Client: Which surface of the target does the binder cover?

Consultant: The target is a GIY-YIG nuclease family protein from Gammaproteobacteria. The binder's third and fourth helices lie across its exposed strands, nearby loops and flanking helices. Structures and binding effects are model predictions, so experiments might disagree.

Client: The target's sequence is: MNISLARLDAREKWSVYLILASDTSLYCGITNDVERRFKQHQTGKGAKYFRGRQPVKVAWQLNNLTHRQAAAIEPKIKKLSRKRKCQLVNQQSNYSELEQILATK

The 81-residue minibinder starts as: NKYIKIMEKAVEELGKEGGASAKTVREIGRAIRKGKSPEEMRSLLLDQMHEASMRQDPKAMDLVEDVRDELYELMEEEEEQ

Predicted complex (target, then binder):
Amino acid sequence: MNISLARLDAREKWSVYLILASDTSLYCGITNDVERRFKQHQTGKGAKYFRGRQPVKVAWQLNNLTHRQAAAIEPKIKKLSRKRKCQLVNQQSNYSELEQILATK
Amino acid sequence: NKYIKIMEKAVEELGKEGGASAKTVREIGRAIRKGKSPEEMRSLLLDQMHEASMRQDPKAMDLVEDVRDELYELMEEEEEQ
């Protein structure tokens, strides 16, 4: 039994996510624990974005990323049009499919 | 500079929780007062996220995630002008 599993998980357990908000917008963030962060957004202890909008659900997430991968992806997703963010959600895109969407403008 | 003033206010409000978050607040605040560019701030915030994750400090993670969101919103507004 590897005692360090929790630490290894923390190093390699980064996620990029899209949360559907009550105004139909899609909020992009990164975290090492999507459940914890969603609950914080839900209870008013998260981003200011959700002080006037209720988080409805995690519409899409991409897990098991390194910190570097998640950090590189986040700004690119934030710059996507709503239509392209919806494409990620509707297709439940994996990493390879995400890269194709980011490459096509 | 509006960017600096808005970032200082955001960090001050988010940093009132104390503890390990206080160290993160001081590092971010120091960088803002030194006039680091938005790109330099993005790099520093990524380092702070990594450090918070490695020490398993979810309050610092939350702080840095919130500050990153504010930074991205400000950068998008400036690019539209």
């Amino acid at each position: 039994m590897n005692i360090s599993l929790a630490r290894l998980d923390a190093r390699e357990k980064w996620s990029v996510y899209l949360i559907l908000a009550s105004d139909t917008s899609l909020y992009c963030g990164i975290t090492n624990d999507v459940e914890r962060r969603f609950k914080q957004h839900q209870t008013g202890k998260g981003a200011k974005y959700f002080r006037g909008r209720q988080p409805v659900k995690v519409a899409w997430q991409l897990n098991n990323l390194t910190h570097r991968q998640a950090a590189a992806i986040e700004p690119k997703i934030k710059k996507l049009s709503r239509k392209r963010k919806c494409q990620l959600v509707n297709q439940q895109s994996n990493y390879s499919e995400l890269e194709q969407i980011l490459a096509t403008k | 500079n509006k960017y600096i003033k808005i970032m200082e206010k955001a960090v001050e409000e988010l940093g009132k929780e104390g503890g390990a978050s206080a160290k993160t607040v001081r590092e971010i605040g120091r960088a803002i007062r030194k006039g680091k560019s938005p790109e330099e701030m993005r790099s520093l915030l990524l380092d702070q996220m990594h450090e918070a994750s490695m020490r398993q400090d979810p309050k610092a993670m939350d702080l840095v995630e919130d500050v990153r969101d504010e930074l991205y919103e400000l950068m998008e507004e400036e690019e539209e002008q």

Is binding better after M61F, or not?

Consultant: Far better, by prediction, so it becomes the parent, the design to beat. In helix 4, methionine rests against the target's W14; phenylalanine also reaches its T31 and N32. The broad ring probably fills this patch more fully.

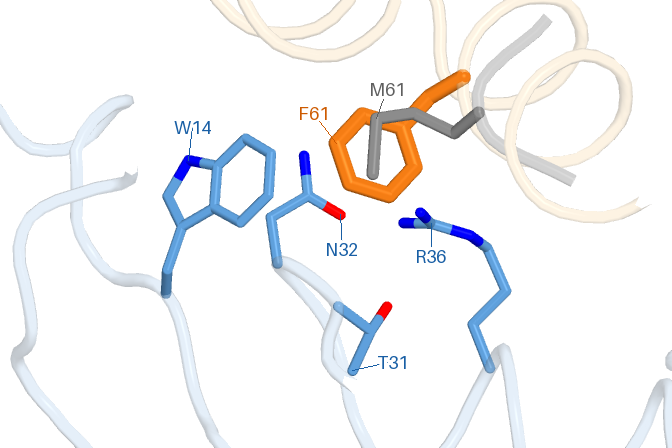
M61F beside W14, T31, N32 and R36, with the old side chain gray, the new one orange and target residues blue. The close-ups each come from a single predicted structure, whose polar contacts are dashed; only those that persist from model to model count as bonds in the text.

Client: How would D62N change engagement with the target?

Consultant: It weakens predicted engagement. The helix 4 aspartate forms a salt bridge with the target's R36 and a hydrogen bond with its Q40. Asparagine only grazes them, suggesting that the charge matters.

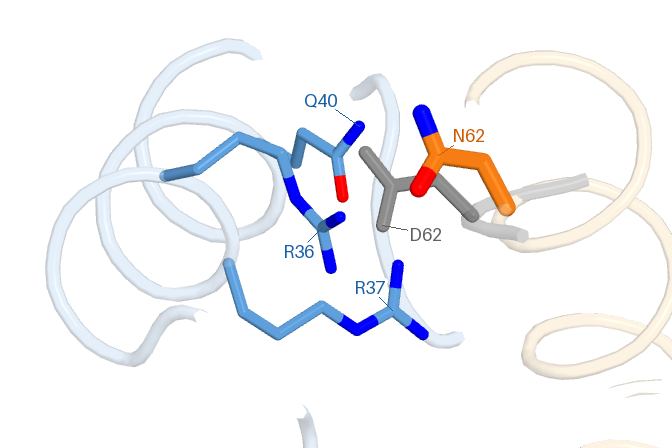
D62N near the target's R36, R37 and Q40.

Client: Does M54R make this a better binder?

Consultant: No, it's predicted to be little different, so the parent stays. This helix 3 methionine touches the target's R11 and makes a backbone hydrogen bond there. Arginine keeps no lasting contact, so those interactions seem dispensable.

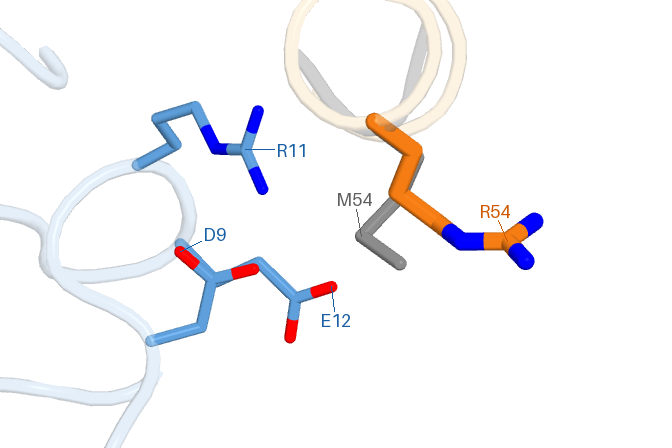
M54R near the target's D9, R11 and E12.

Client: How do you rate P58Y?

Consultant: Very harmful, most likely. Both residues lean on the target's R36 from helix 4, but the mutant loses contacts elsewhere with the target's W14, Q40 and G46. The bulky ring may disturb how the helices sit.

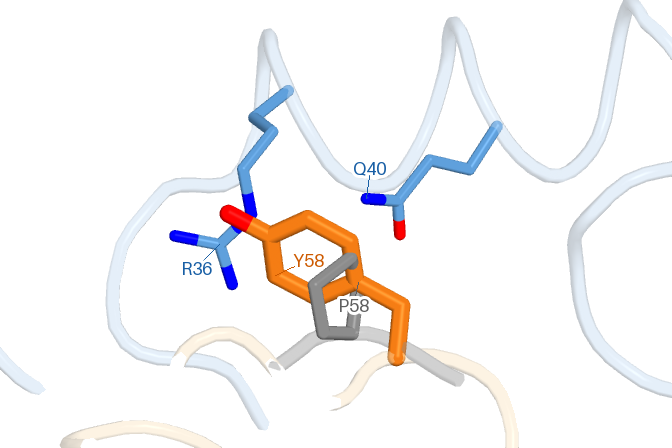
P58Y near the target's R36 and Q40, with the old binder laid onto the new pose.

Client: Does E65S bring stronger binding than the parent's?

Consultant: Yes, stronger binding is predicted, and this is the new parent. In helix 4, a salt bridge to the target's R37 becomes a hydrogen bond. That alone doesn't explain the gain; perhaps a small side chain fits more comfortably.

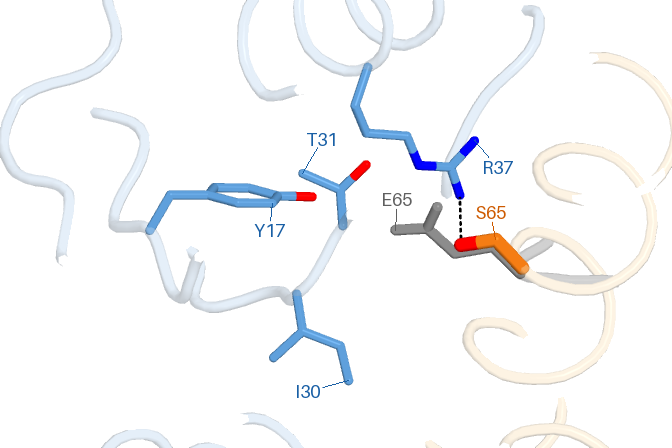
E65S amid the target's Y17, I30, T31 and R37.

Client: Is binding better after S53Q, M54W and S65Y together?

Consultant: No, it's predicted to be far worse. Position 53 trades a hydrogen bond with the target's N32 for contact with its W14, and tryptophan 54 loses the target's R7 and R11. Tyrosine 65 reaches the target's I30, R37 and E74, while the binder's D69 switches its salt bridge from R37 to the target's K78. Crowding is plausible, but no single substitution can be blamed.

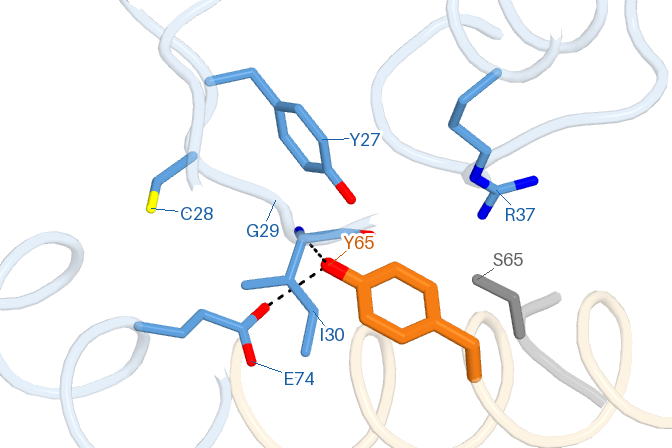
S65Y amid the target's Y27, C28, G29, I30, R37 and E74.

Client: How would M49T change engagement?

Consultant: It weakens it in the model. From helix 3, methionine lies against the target's W14, which threonine scarcely reaches. The binder's L46 also loses that ring, so a long nonpolar side chain probably supports the whole cluster.

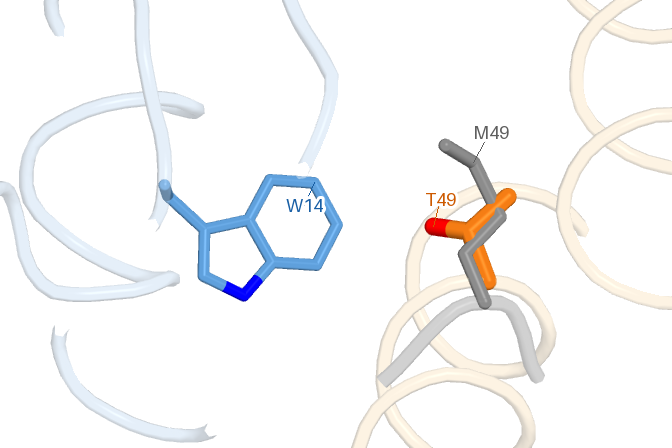
M49T beside the target's W14.

Client: Do M54R, Y72T and L74E make a better binder?

Consultant: Yes, they're predicted to, and all three enter the parent. Arginine 54 keeps contact with the target's R11 but drops a backbone hydrogen bond to its R7. In helix 4, threonine 72 meets the target's K78 as tyrosine does, and position 74 has no steady partner either way. The contacts don't explain the gain, and M54R alone is neutral in an earlier parent.

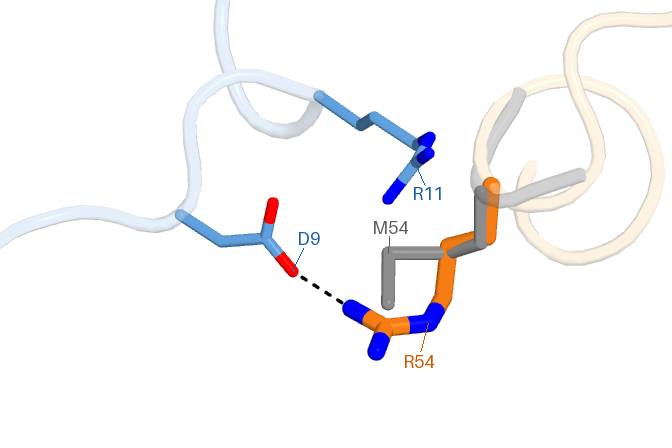
M54R near the target's D9 and R11.

Client: What is your rating of L46K?

Consultant: Severely harmful, most likely. This helix 3 leucine nestles among the target's W14, H67 and A71. Lysine holds none of them and the binder shifts, presumably because a charge is unwelcome in that largely nonpolar site.

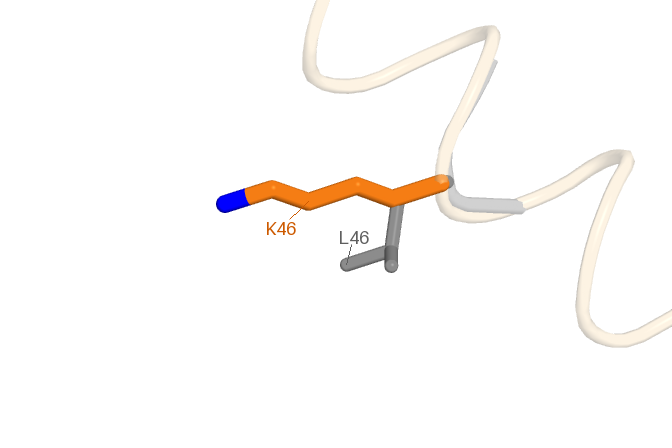
L46K, with the old binder laid onto the new pose and no target residue close enough to draw.

Client: Does H50G give stronger binding?

Consultant: No, predicted binding weakens. Histidine hydrogen-bonds to the target's E12 and touches its H67, while glycine only brushes its W14. Lost contact or a more flexible helix 3 could be responsible.

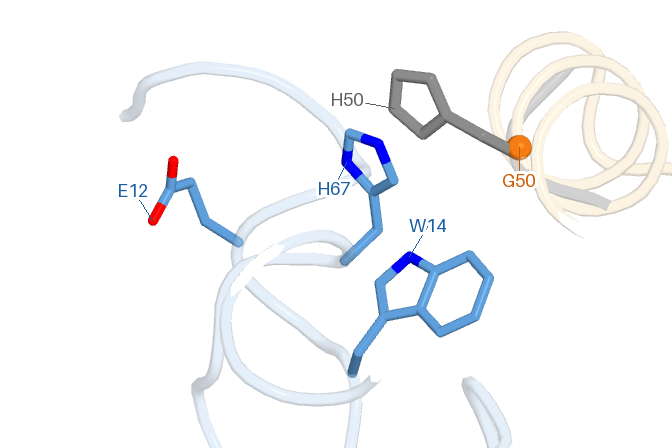
H50G near the target's E12, W14 and H67.

Client: Is binding better after K9A, L46V and R55E, or not?

Consultant: It's much worse in the prediction. Alanine 9 removes a helix 1 charge near the target's like-charged R51, and position 55 has no steady contact either way. Valine 46 loses all of leucine's partners and the binder moves. The resemblance to L46K points to position 46, though it isn't isolated here.

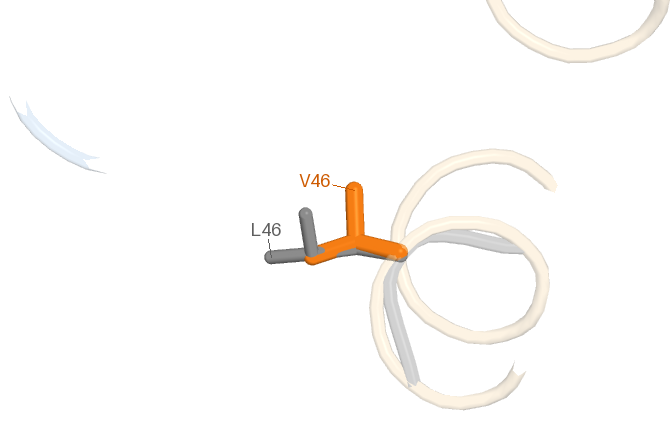
L46V, with the old binder laid onto the new pose and no target residue close enough to draw.

Client: How would H50F, Q56E and T72V affect engagement?

Consultant: They leave predicted engagement about unchanged, so the parent stays. Phenylalanine 50 gives up the target's E12, keeps its H67 and adds its W14. Loop position 56 stays unengaged, and valine 72 still meets the target's K78. The binder's R42 loses its salt bridge to the target's E74, so gains and losses may cancel.

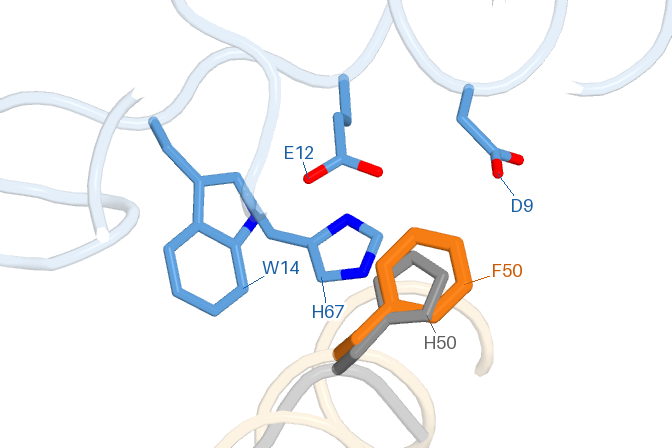
H50F near the target's D9, E12, W14 and H67.

Client: Does H50A improve the binder?

Consultant: No, it's modelled as much the same and isn't kept. Alanine loses the target's E12 but still touches its H67. So the hydrogen bond looks optional, and glycine's trouble may be losing H67 or loosening the helix.

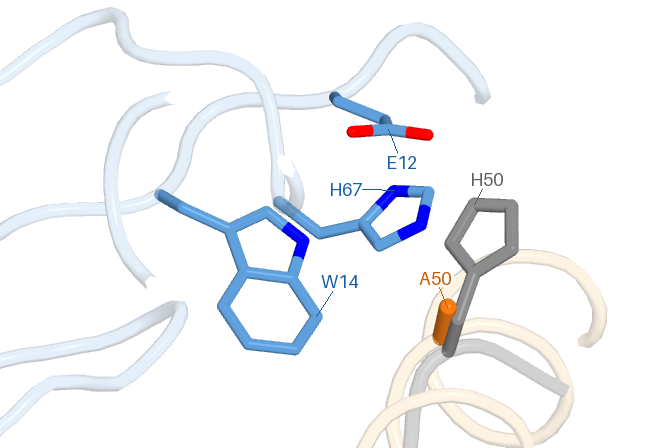
H50A near the target's E12, W14 and H67.

Client: How would you rate R68W?

Consultant: Neutral, most likely, so the helix 4 arginine stays. Its salt bridge to the target's E74 becomes a hydrogen bond, and tryptophan also covers the target's I30 and A71. The added packing may simply offset the lost charge pair.

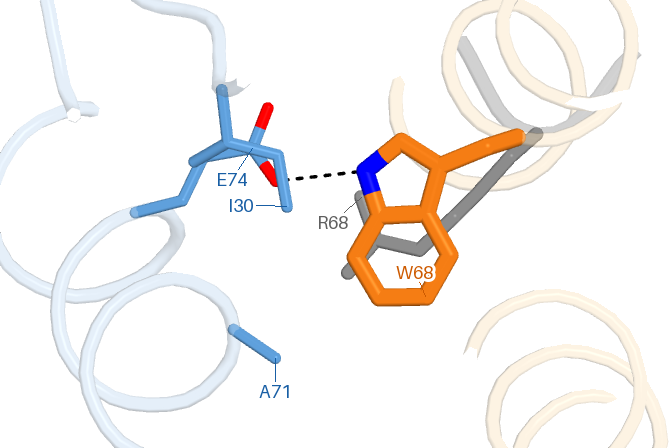
R68W beside the target's I30, A71 and E74.

Client: Do H50A, Q56K and P58Q strengthen binding?

Consultant: No, predicted binding roughly matches the parent's, which stays. Alanine 50 again keeps only the target's H67, position 56 has no steady partner, and glutamine 58 retains the target's R36. Proline therefore seems replaceable, and tyrosine's problem may be its rigid bulk.

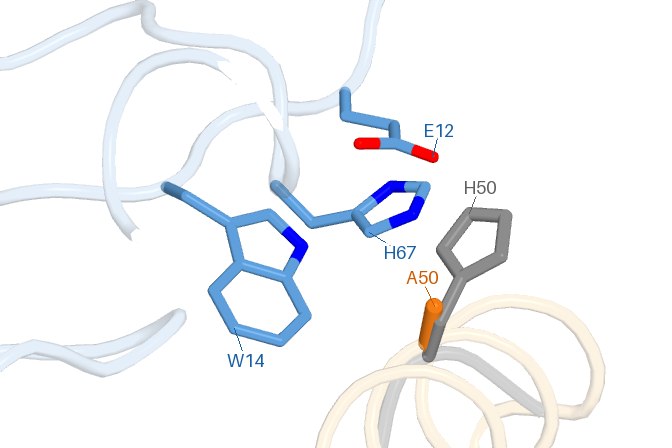
H50A, as part of this mutant, near the target's E12, W14 and H67.

Client: Is binding better after L46Y, S53E and D66E?

Consultant: No, it's computed to be far worse. Tyrosine 46 hydrogen-bonds to the backbone of the target's H67 and R68 but leaves its W14. Glutamate 53 hydrogen-bonds to that W14 in place of the target's N32. Position 66 abandons the target's R37 and G46 for a salt bridge with its R51. The new bonds apparently don't repay the losses, but the blame can't be divided.

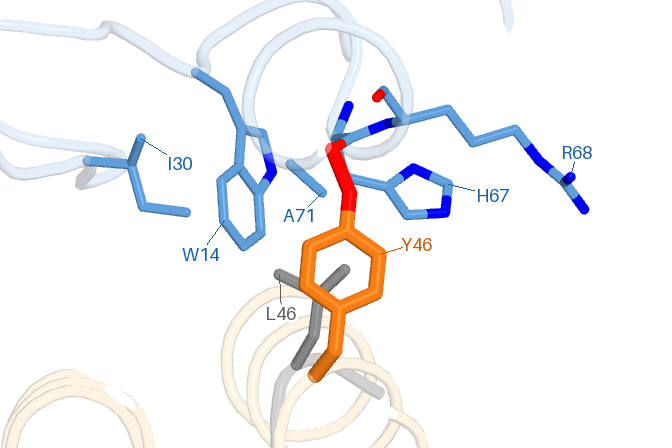
L46Y amid the target's W14, I30, H67, R68 and A71.

Client: How would R55Q alter engagement?

Consultant: It leaves predicted engagement essentially unchanged and isn't adopted. Neither side chain makes steady contact from this spot in helix 3, which probably explains the indifference.

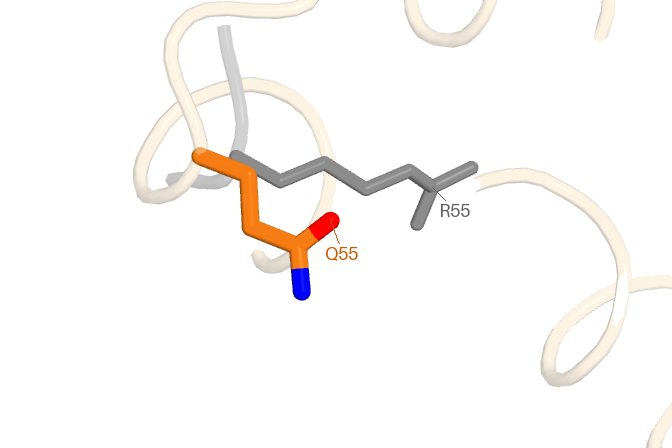
R55Q, with no target residue close enough to draw.

Client: Does E73R make a better binder?

Consultant: No, it's expected to be no different. The helix 4 glutamate only skims the target's Y27, A47, K48 and Y49. Arginine comes near the target's like-charged R53 without evident cost, suggesting a peripheral position.

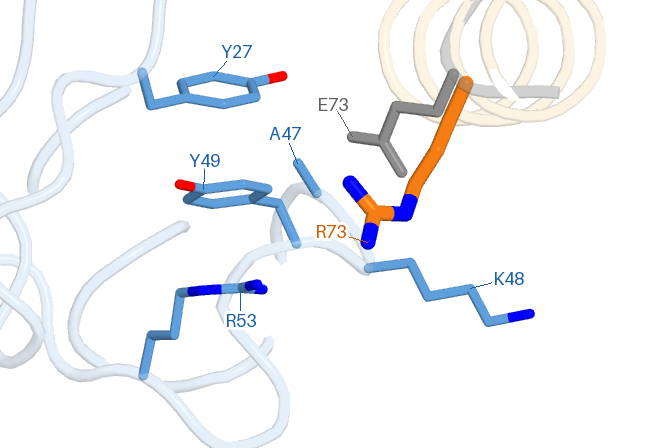
E73R near the target's Y27, A47, K48, Y49 and R53.

Client: Which design is best overall?

Consultant: The one carrying M54R, M61F, E65S, Y72T and L74E, predicted to bind far better than the start: NKYIKIMEKAVEELGKEGGASAKTVREIGRAIRKGKSPEEMRSLLLDQMHEASRRQDPKAFDLVSDVRDELTEEMEEEEEQ

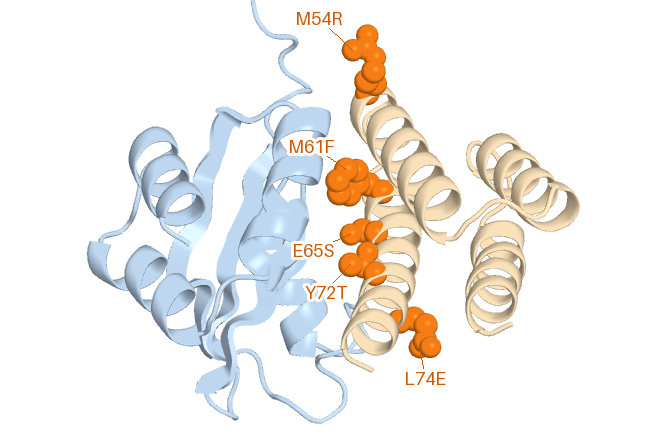
The final complex, with the target pale blue, the binder pale orange and side chains that differ from the start as orange spheres.

Client: What does this target want from a binder?

Consultant: The predictions favor nonpolar cover for the target's W14, with the binder's leucine at 46, methionine at 49 and phenylalanine at 61. They favor aspartate at 62, facing the target's R36 and Q40, and serine over glutamate at 65. The binder's D66, D69, E70 and E76 pair with the target's R37, K48 and K78, although none is tested alone.

Binder positions 50, 54, 55, 68 and 73 look tolerant of some change. The predictions disfavor lysine at 46, threonine at 49, glycine at 50, tyrosine at 58 and asparagine at 62. Other replacements at 46, larger residues at 53 and tyrosine at 65 deserve caution, though they fare badly only in combinations.